Mutational analysis of a minibinder against RecX

The target was regulatory protein RecX from unclassified Acidobacteriota.

Target sequence: MPRESAYLDGLRLLGRRELSVAGLRARLIDREHPPDDVDAAIAHLVETGALDDARVARAHARTATKVKGRGRLRVARELQMMGIAKEVAAEALGEVFGDLDERAMIARALQKKLRGRPRIASPAEHARLYQFLMRQGFSPAGIVAALRTLGGRADSIE

Starting binder sequence: DDEDDDEDEDEEEARRFSRPRKLRIIEEVFGSEPGSEEVRRLRRLLRDLSERSDRADRRDDEELDREIDALLEEVLEYALERERNRDD

Modelled complex:
């Protein structure tokens, strides 16, 4: 039985999930399609709109923020790992994060992490929360401000 | 603690954008030449499913999802048969 073309195989893979150009290229190469056929298939799929890295980037950024509550820095790293070009990623990030309130997002992440406790109990917990918020991709300035507002340092501020 | 986030993200993307993606692929297969009676039947079904998709609650119509999946599979099989029957 002859193999299906790289183009048709690409359509089949895209029917199962949304993929970036880099993601589809890697999969088609792994399925042993010749590189020239893969390039031609990708060019055709981009031309018709079946592949669209800008669409992928925007969808990923919206999901990462709306559902997972991730900050801009983490989403930028995730887009890079998906193989999306820096310029495309920057436009998607600007579009999704341009109207978001980072302070509110950090507050929600802290409320979720500290559920059941109204205050930070210790310097060790403060450090742990700082590291957690950094891993989520929030700005250092925003994290410092949020932890100062929440923390019990009002009594001993230097 | 948060090691499972990437798996949840993939599942949510599949759930949220599956209908538009699948309909786009079906239309791509039909985007070239007009065809036989079979292609005309598939186009009518595509039009019906697209209209229902525009009106449906995006998450709560499993029958619509099954019909779109069935059409997608049928259309891809048609395209595969067309490739295999190509004369050299």
């Amino acid at each position: 039985m002859p193999r299906e073309s790289a183009y048709l195989d690409g359509l089949r893979l895209l029917g199962r999930r949304e993929l970036s150009v880099a993601g589809l290229r890697a999969r088609l190469i792994d399925r042993e399609h010749p590189p020239d056929d893969v390039d031609a298939a990708i060019a055709h799929l981009v031309e018709t709109g079946a592949l669209d890295d800008a669409r992928v980037a925007r969808a990923h950024a919206r999901t990462a923020t709306k559902v997972k509550g991730r900050g801009r820095l983490r989403v930028a790293r995730e887009l890079q790992m998906m193989g999306i070009a820096k310029e495309v990623a920057a436009e998607a990030l600007g579009e999704v994060f341009g109207d978001l309130d980072e302070r509110a997002m950090i507050a929600r992440a802290l409320q979720k992490k500290l559920r059941g406790r109204p205050r930070i109990a210790s310097p060790a917990e403060h450090a742990r929360l700082y590291q957690f918020l950094m891993r989520q991709g929030f700005s250092p300035a925003g994290i410092v401000a949020a932890l100062r507002t929440l923390g019990g340092r009002a009594d001993s501020i230097e | 603690d948060d090691e499972d986030d990437d798996e949840d993200e993939d599942e949510e993307e599949a759930r949220r954008f599956s209908r538009p993606r699948k309909l786009r692929i079906i239309e791509e297969v039909f985007g070239s030449e007009p065809g036989s009676e079979e292609v005309r039947r598939l186009r009518r079904l595509l039009r019906d499913l697209s209209e229902r998709s525009d009106r449906a609650d995006r998450r709560d119509d499993e029958e619509l999802d099954r019909e779109i999946d069935a059409l997608l599979e049928e259309v891809l099989e048609y395209a595969l048969e067309r490739e295999r029957n190509r004369d050299d």

All structures and binding effects reported here were computed, not measured.

1. Incorporating p.Asp6Glu/p.Ile25Leu/p.Leu76Val into the starting binder, the first baseline, was predicted to reduce affinity sharply. Binder Ile25, in helix 1, had rested against target Leu11 and Leu14, and Leu76, in helix 3, against target Arg12, while Asp6 had no stable contact. The variant could not be placed reliably on the target, and no single mutation could be blamed.

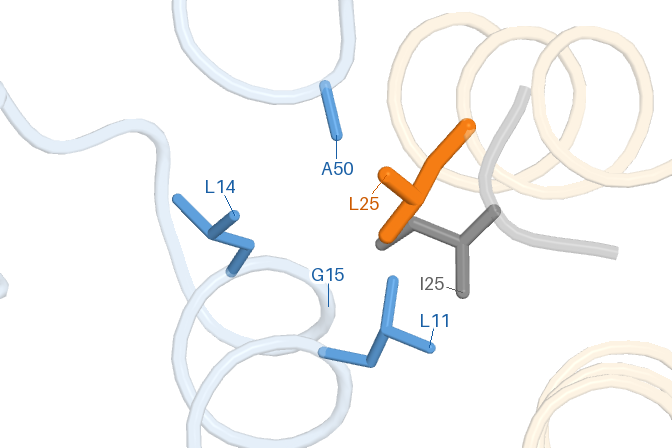
The p.Ile25Leu site with target Leu11, Leu14, Gly15 and Ala50; close-ups show the old side chain in gray, the new in orange and target residues in blue. Throughout, dashed lines are the polar contacts of just the one model drawn; some don't hold up in repeat predictions, and the text doesn't count them.

2. The combination p.Arg16Tyr/p.Glu28Gln/p.Leu76Ile likely disfavored complex formation. Binder Glu28 had hydrogen-bonded to target Tyr7 and Thr48 and touched Leu11, whereas binder Arg16 had no lasting partner. Disturbing that network or the fit of position 76 against target Arg12 may have mattered, but the binding mode was too uncertain to tell.

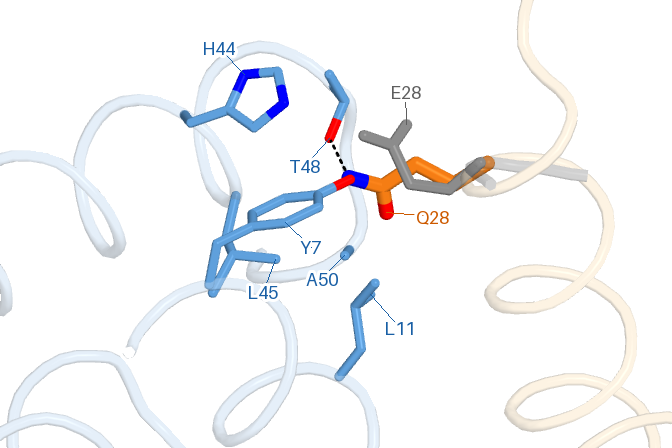
The p.Glu28Gln site with target Tyr7, Leu11, Thr48 and Ala50.

3. With p.Arg21Lys, binding was likely to be far poorer. Binder Arg21 had hydrogen-bonded to the backbone of target Leu14, Gly15 and Arg16 at the end of a helix, while lying against Arg17 and Glu18. No dependable complex emerged with lysine, which kept the charge but presumably could not replace the guanidinium group's spread of hydrogen-bond donors.

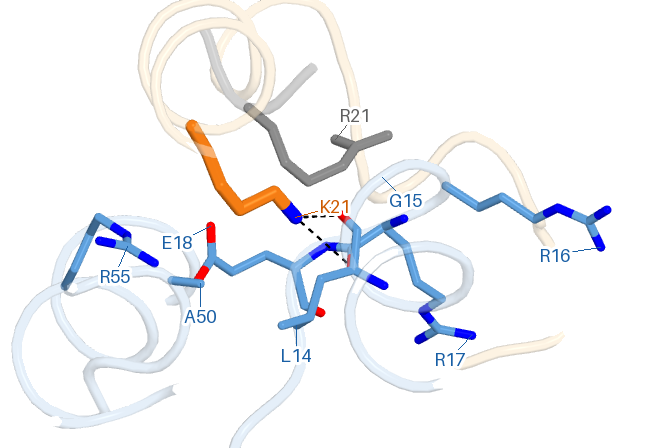
The p.Arg21Lys site beside target Leu14 through Glu18.

4. Incorporating p.Ile25Ser was predicted to lower affinity greatly, and the binder's placement became uncertain. A small, polar serine probably left the hydrophobic patch of target Leu11 and Leu14 poorly covered.

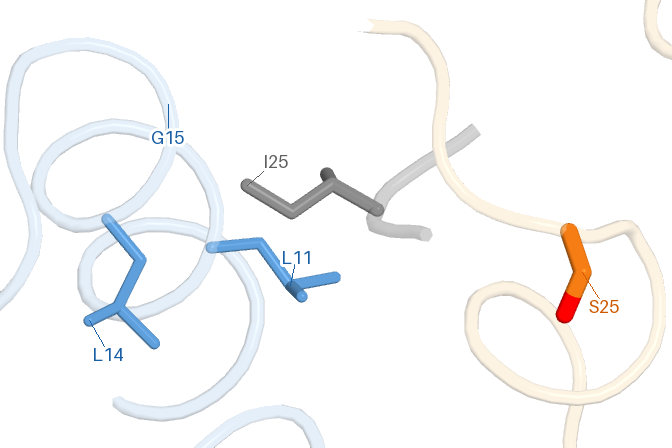
The p.Ile25Ser variant laid onto the earlier pose, with target Leu11, Leu14 and Gly15.

5. The mutation p.Glu9Pro likely left complex formation about unaffected. Binder position 9 lost its salt bridge to target Arg70, and the pose shifted. That pairing, near the start of helix 1, therefore seemed dispensable.

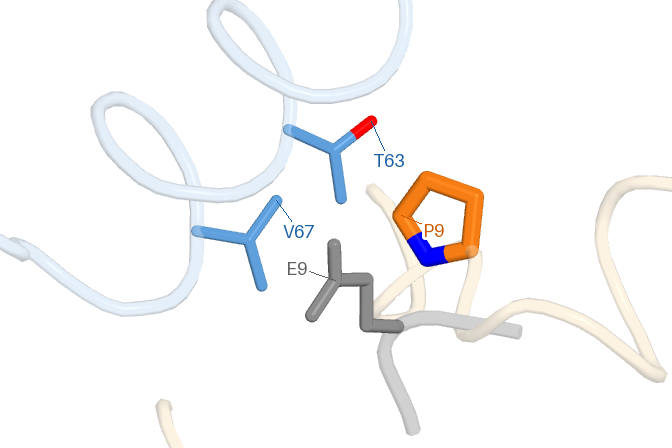
The p.Glu9Pro site, with the old binder laid onto the new pose near target Thr63 and Val67.

6. With p.Leu80Ala, binding was likely to be far better, and this design became the baseline. Binder Leu80, in helix 3, had pressed against target Glu4 and Leu8; alanine only grazed these and Arg12. The binder repositioned, and its Asp10 gained a salt bridge to target Lys68. Removing bulk may have allowed a better overall fit.

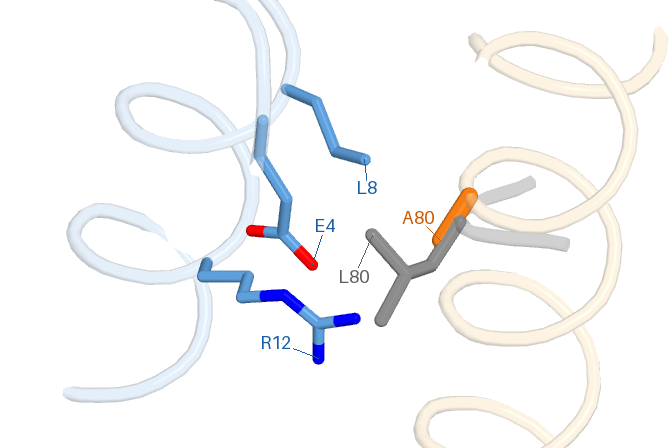
The p.Leu80Ala site with target Glu4, Leu8 and Arg12.

7. Incorporating p.Glu13Ala/p.Arg24Glu/p.Leu72Tyr was predicted to leave affinity roughly unchanged, so the baseline stood. Binder position 13 lost faint contacts with target Thr63 and Val67, and position 24 lost both a salt bridge to target Glu18 and contact with the like-charged Arg55. Where binder Leu72 had only brushed target Gly15, tyrosine lay against Leu11 and Gly15 and hydrogen-bonded to the Leu11 backbone. In the shifted pose, binder Arg21 lost its three backbone bonds, while binder Arg15 and Phe17 reached target Glu18, with Phe17 also touching Leu14. Gains and losses may have cancelled.

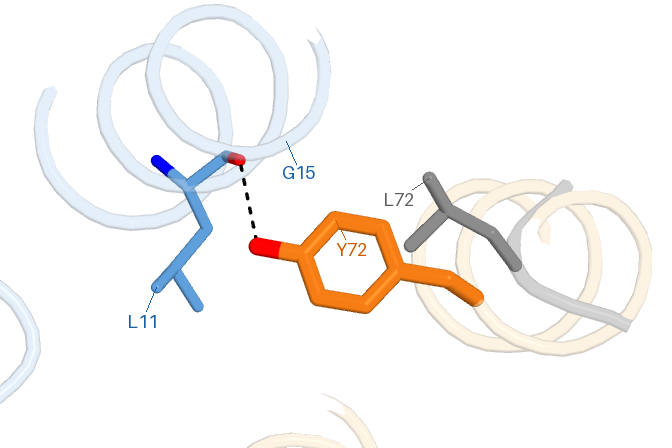
The p.Leu72Tyr site with target Leu11 and Gly15.

8. The mutation p.Glu28Ser likely favored complex formation and was carried into the baseline. Serine gave up the hydrogen bonds to target Tyr7 and Thr48 and sat against Thr48 and Ala50. Binder Val29 gained contact with target Leu11, although binder Glu83 lost a bond to the backbone of target Ser5. A small, neutral residue may have suited this partly nonpolar site better than a carboxylate, which is costly to bury.

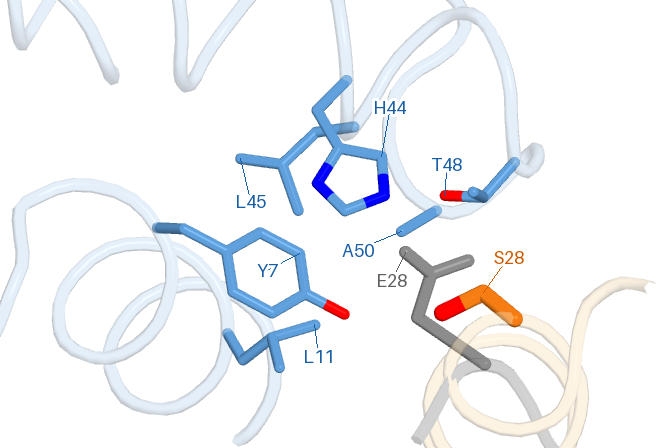
The p.Glu28Ser site with target Tyr7, Leu11, Thr48 and Ala50.

9. With p.Glu13Arg/p.Ile25Val/p.Leu72Phe, binding was likely to be better, and all three mutations joined the baseline. Binder Arg13 gained contact with target Thr63, and Val25 preserved the contacts with target Leu11 and Leu14. Binder Phe72 spread across target Leu11, Arg12 and Gly15, much more than leucine had reached. A flat ring plausibly suited the surface left open by glycine, but its contribution was not isolated.

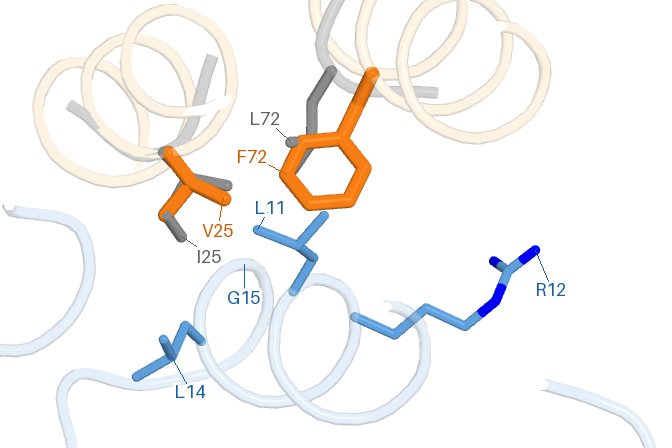
The p.Ile25Val and p.Leu72Phe sites with target Leu11, Arg12, Leu14 and Gly15.

10. Incorporating p.Asp2Ser was not predicted to alter affinity appreciably. The binder lost a hydrogen bond to target Gln136, which, so near the binder's N terminus, probably contributed little.

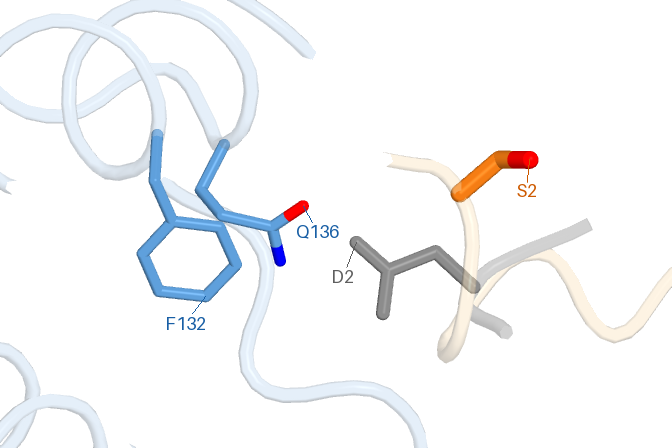
The p.Asp2Ser site with target Phe132 and Gln136.

11. The mutation p.Phe72Tyr likely disfavored complex formation. Tyrosine hydrogen-bonded to the backbone of target Leu11 but lost contact with Arg12. As in design 7, the pose shifted, binder Arg15 and Phe17 moved in, and Arg21 lost its three backbone bonds. The repetition suggested that accommodating the hydroxyl displaced the Arg21 anchor.

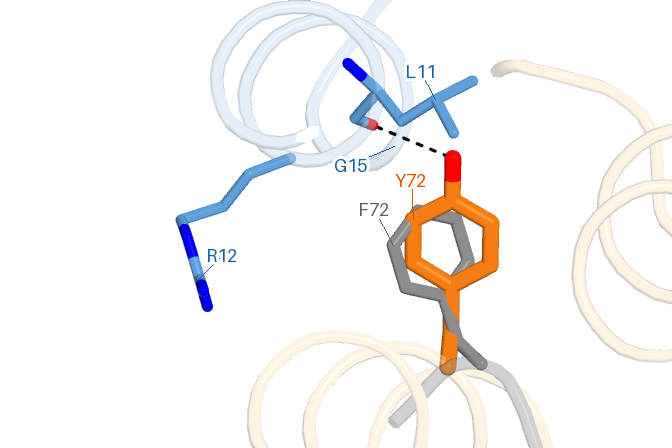
The p.Phe72Tyr site with target Leu11, Arg12 and Gly15.

12. With p.Glu73Asp, binding was likely to be comparable. The shorter acid in helix 3 no longer formed a salt bridge with target Arg12, while binder Ala80 settled against target Leu8. The bridge was apparently either minor or compensated.

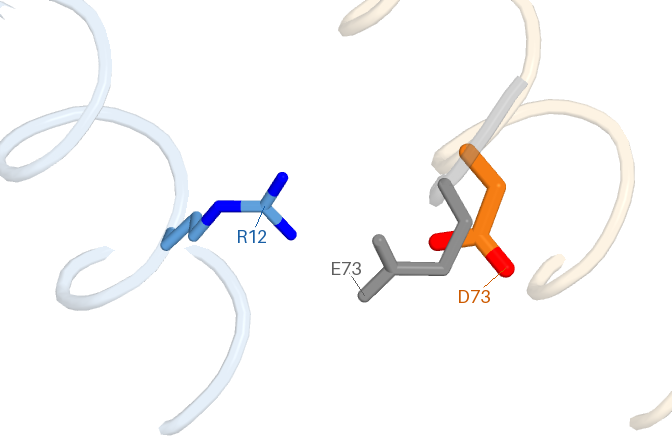
The p.Glu73Asp site with target Arg12.

13. Incorporating p.Arg13Gln was predicted to make little difference to affinity. Contact with target Thr63 disappeared, and binder Glu11 gained a salt bridge to target Arg17. This hinted that the gain in design 9 owed more to positions 25 and 72.

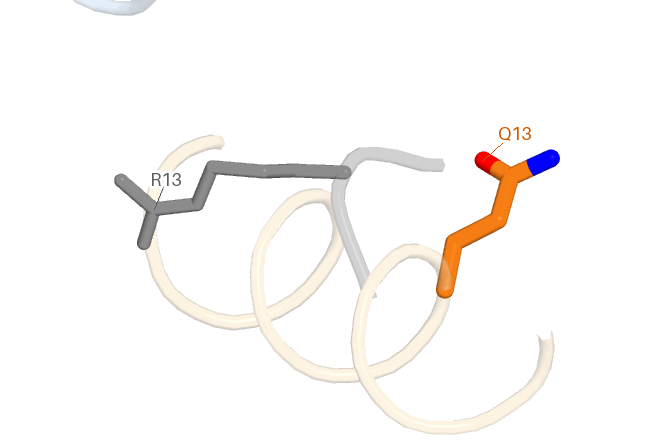
The p.Arg13Gln site, with the old binder laid onto the new pose and no target residue near enough to draw.

14. The combination p.Arg13Asn/p.Arg24Gln/p.Arg86Tyr likely disfavored complex formation. Binder Asn13 left target Thr63 and only skimmed Val67, and position 86 remained out of contact. Binder Gln24 exchanged the salt bridge to target Glu18 for hydrogen bonds to Arg55 and the Gly49 backbone. Losing the bridge may have outweighed the relief of charge repulsion from Arg55, although the mutations were not separated.

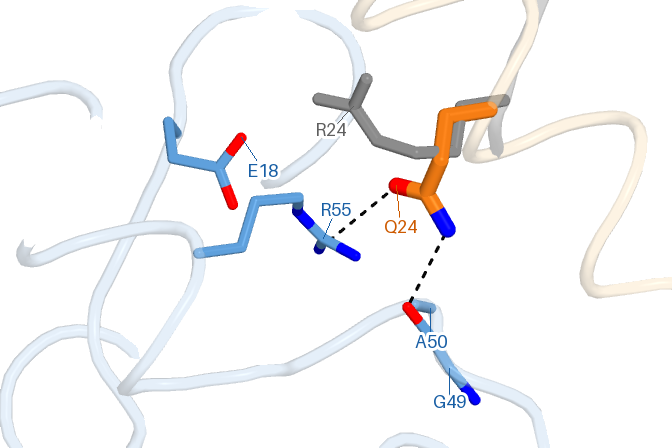
The p.Arg24Gln site with target Glu18, Gly49, Ala50 and Arg55.

15. With p.Phe17Tyr, binding was likely to be similar. Neither ring engaged the target consistently, so the added hydroxyl presumably had little to act on.

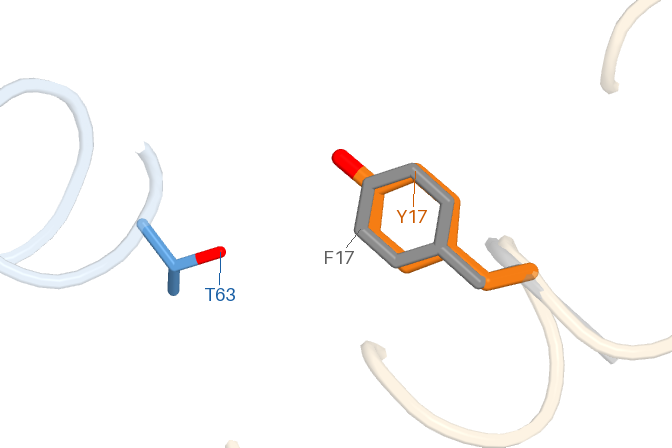
The p.Phe17Tyr site with target Thr63.

16. Incorporating p.Val25Met was predicted to reduce affinity severely. Methionine still touched target Leu11 and Leu14 and extended to Ala50, but the pose shifted and binder Arg21 again lost its backbone bonds. Binder Arg15 formed a backbone hydrogen bond with target Glu18 yet lay against the like-charged Arg17. Taken with design 4, this suggested that position 25 needed a compact shape as well as hydrophobicity.

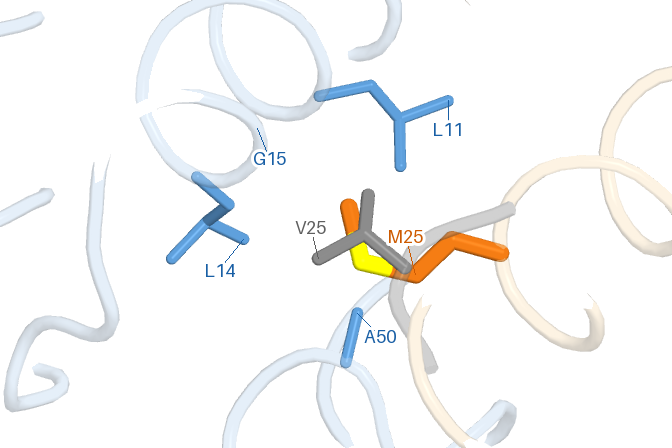
The p.Val25Met site with target Leu11, Leu14, Gly15 and Ala50.

17. The combination p.Asp2Glu/p.Arg21Lys/p.Ala80Ile likely disfavored complex formation. Binder Glu2 lost the bond to target Gln136, and Ile80 made fuller contact with target Leu8. Binder Lys21 bonded to the backbone of target Leu14 and Arg17, but not Gly15 or Arg16. Binder Arg24 and Glu73 lost their salt bridges, and Phe72 left target Leu11. The result agreed with the preferences for Arg21 and a small residue 80, without distinguishing between them.

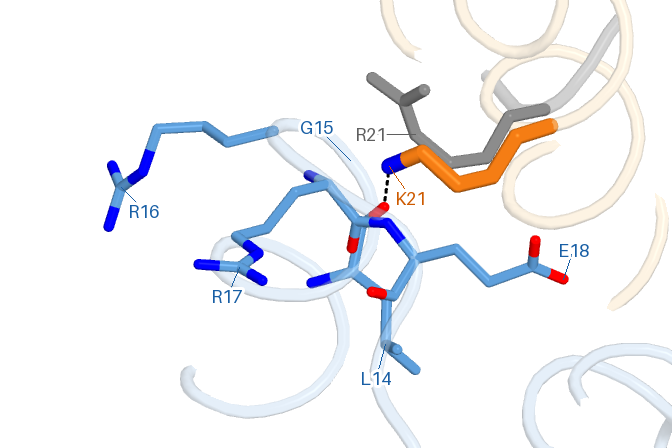
The p.Arg21Lys site with target Leu14, Gly15, Arg16, Arg17 and Glu18.

18. With p.Arg86Met, binding was likely to be comparable. Neither side chain made a persistent target contact from this position near the binder's C terminus.

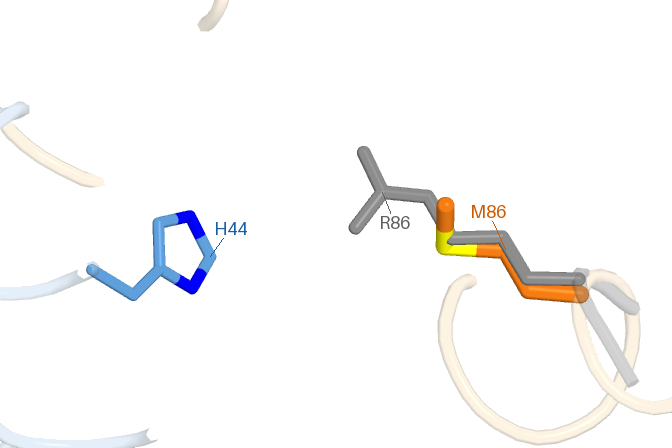
The p.Arg86Met site with target His44.

Design 9, carrying p.Glu13Arg/p.Ile25Val/p.Glu28Ser/p.Leu72Phe/p.Leu80Ala, was the best overall. It was predicted to bind far better than the starting binder, through a confidently modelled interface.

Final binder sequence: DDEDDDEDEDEERARRFSRPRKLRVIESVFGSEPGSEEVRRLRRLLRDLSERSDRADRRDDEELDREIDALFEEVLEYAAERERNRDD

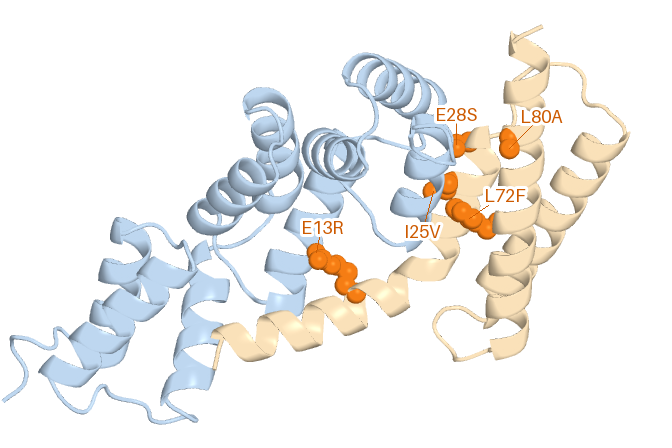
The final complex, with the target in pale blue, the binder in pale orange and side chains differing from the start as orange spheres.

Overall, the predictions favored a close fit to the target helix bearing Leu8, Leu11, Arg12, Leu14 and Gly15. On the binder, they favored arginine at 21 to bond the backbone at that helix's end, valine or isoleucine at 25 against the leucine patch, and phenylalanine at 72 over Gly15. Small residues were preferred at 28 (serine) and 80 (alanine). Binder Leu76 and the Arg24 salt bridge to target Glu18 seemed worth keeping, though neither was tested alone. Individual mutations at binder positions 2, 9, 13, 17, 73 and 86 mattered little. The predictions argued against lysine at 21, serine or methionine at 25, tyrosine in place of Phe72 and bulk at 80, and against adding contacts at the expense of the Arg21 anchor.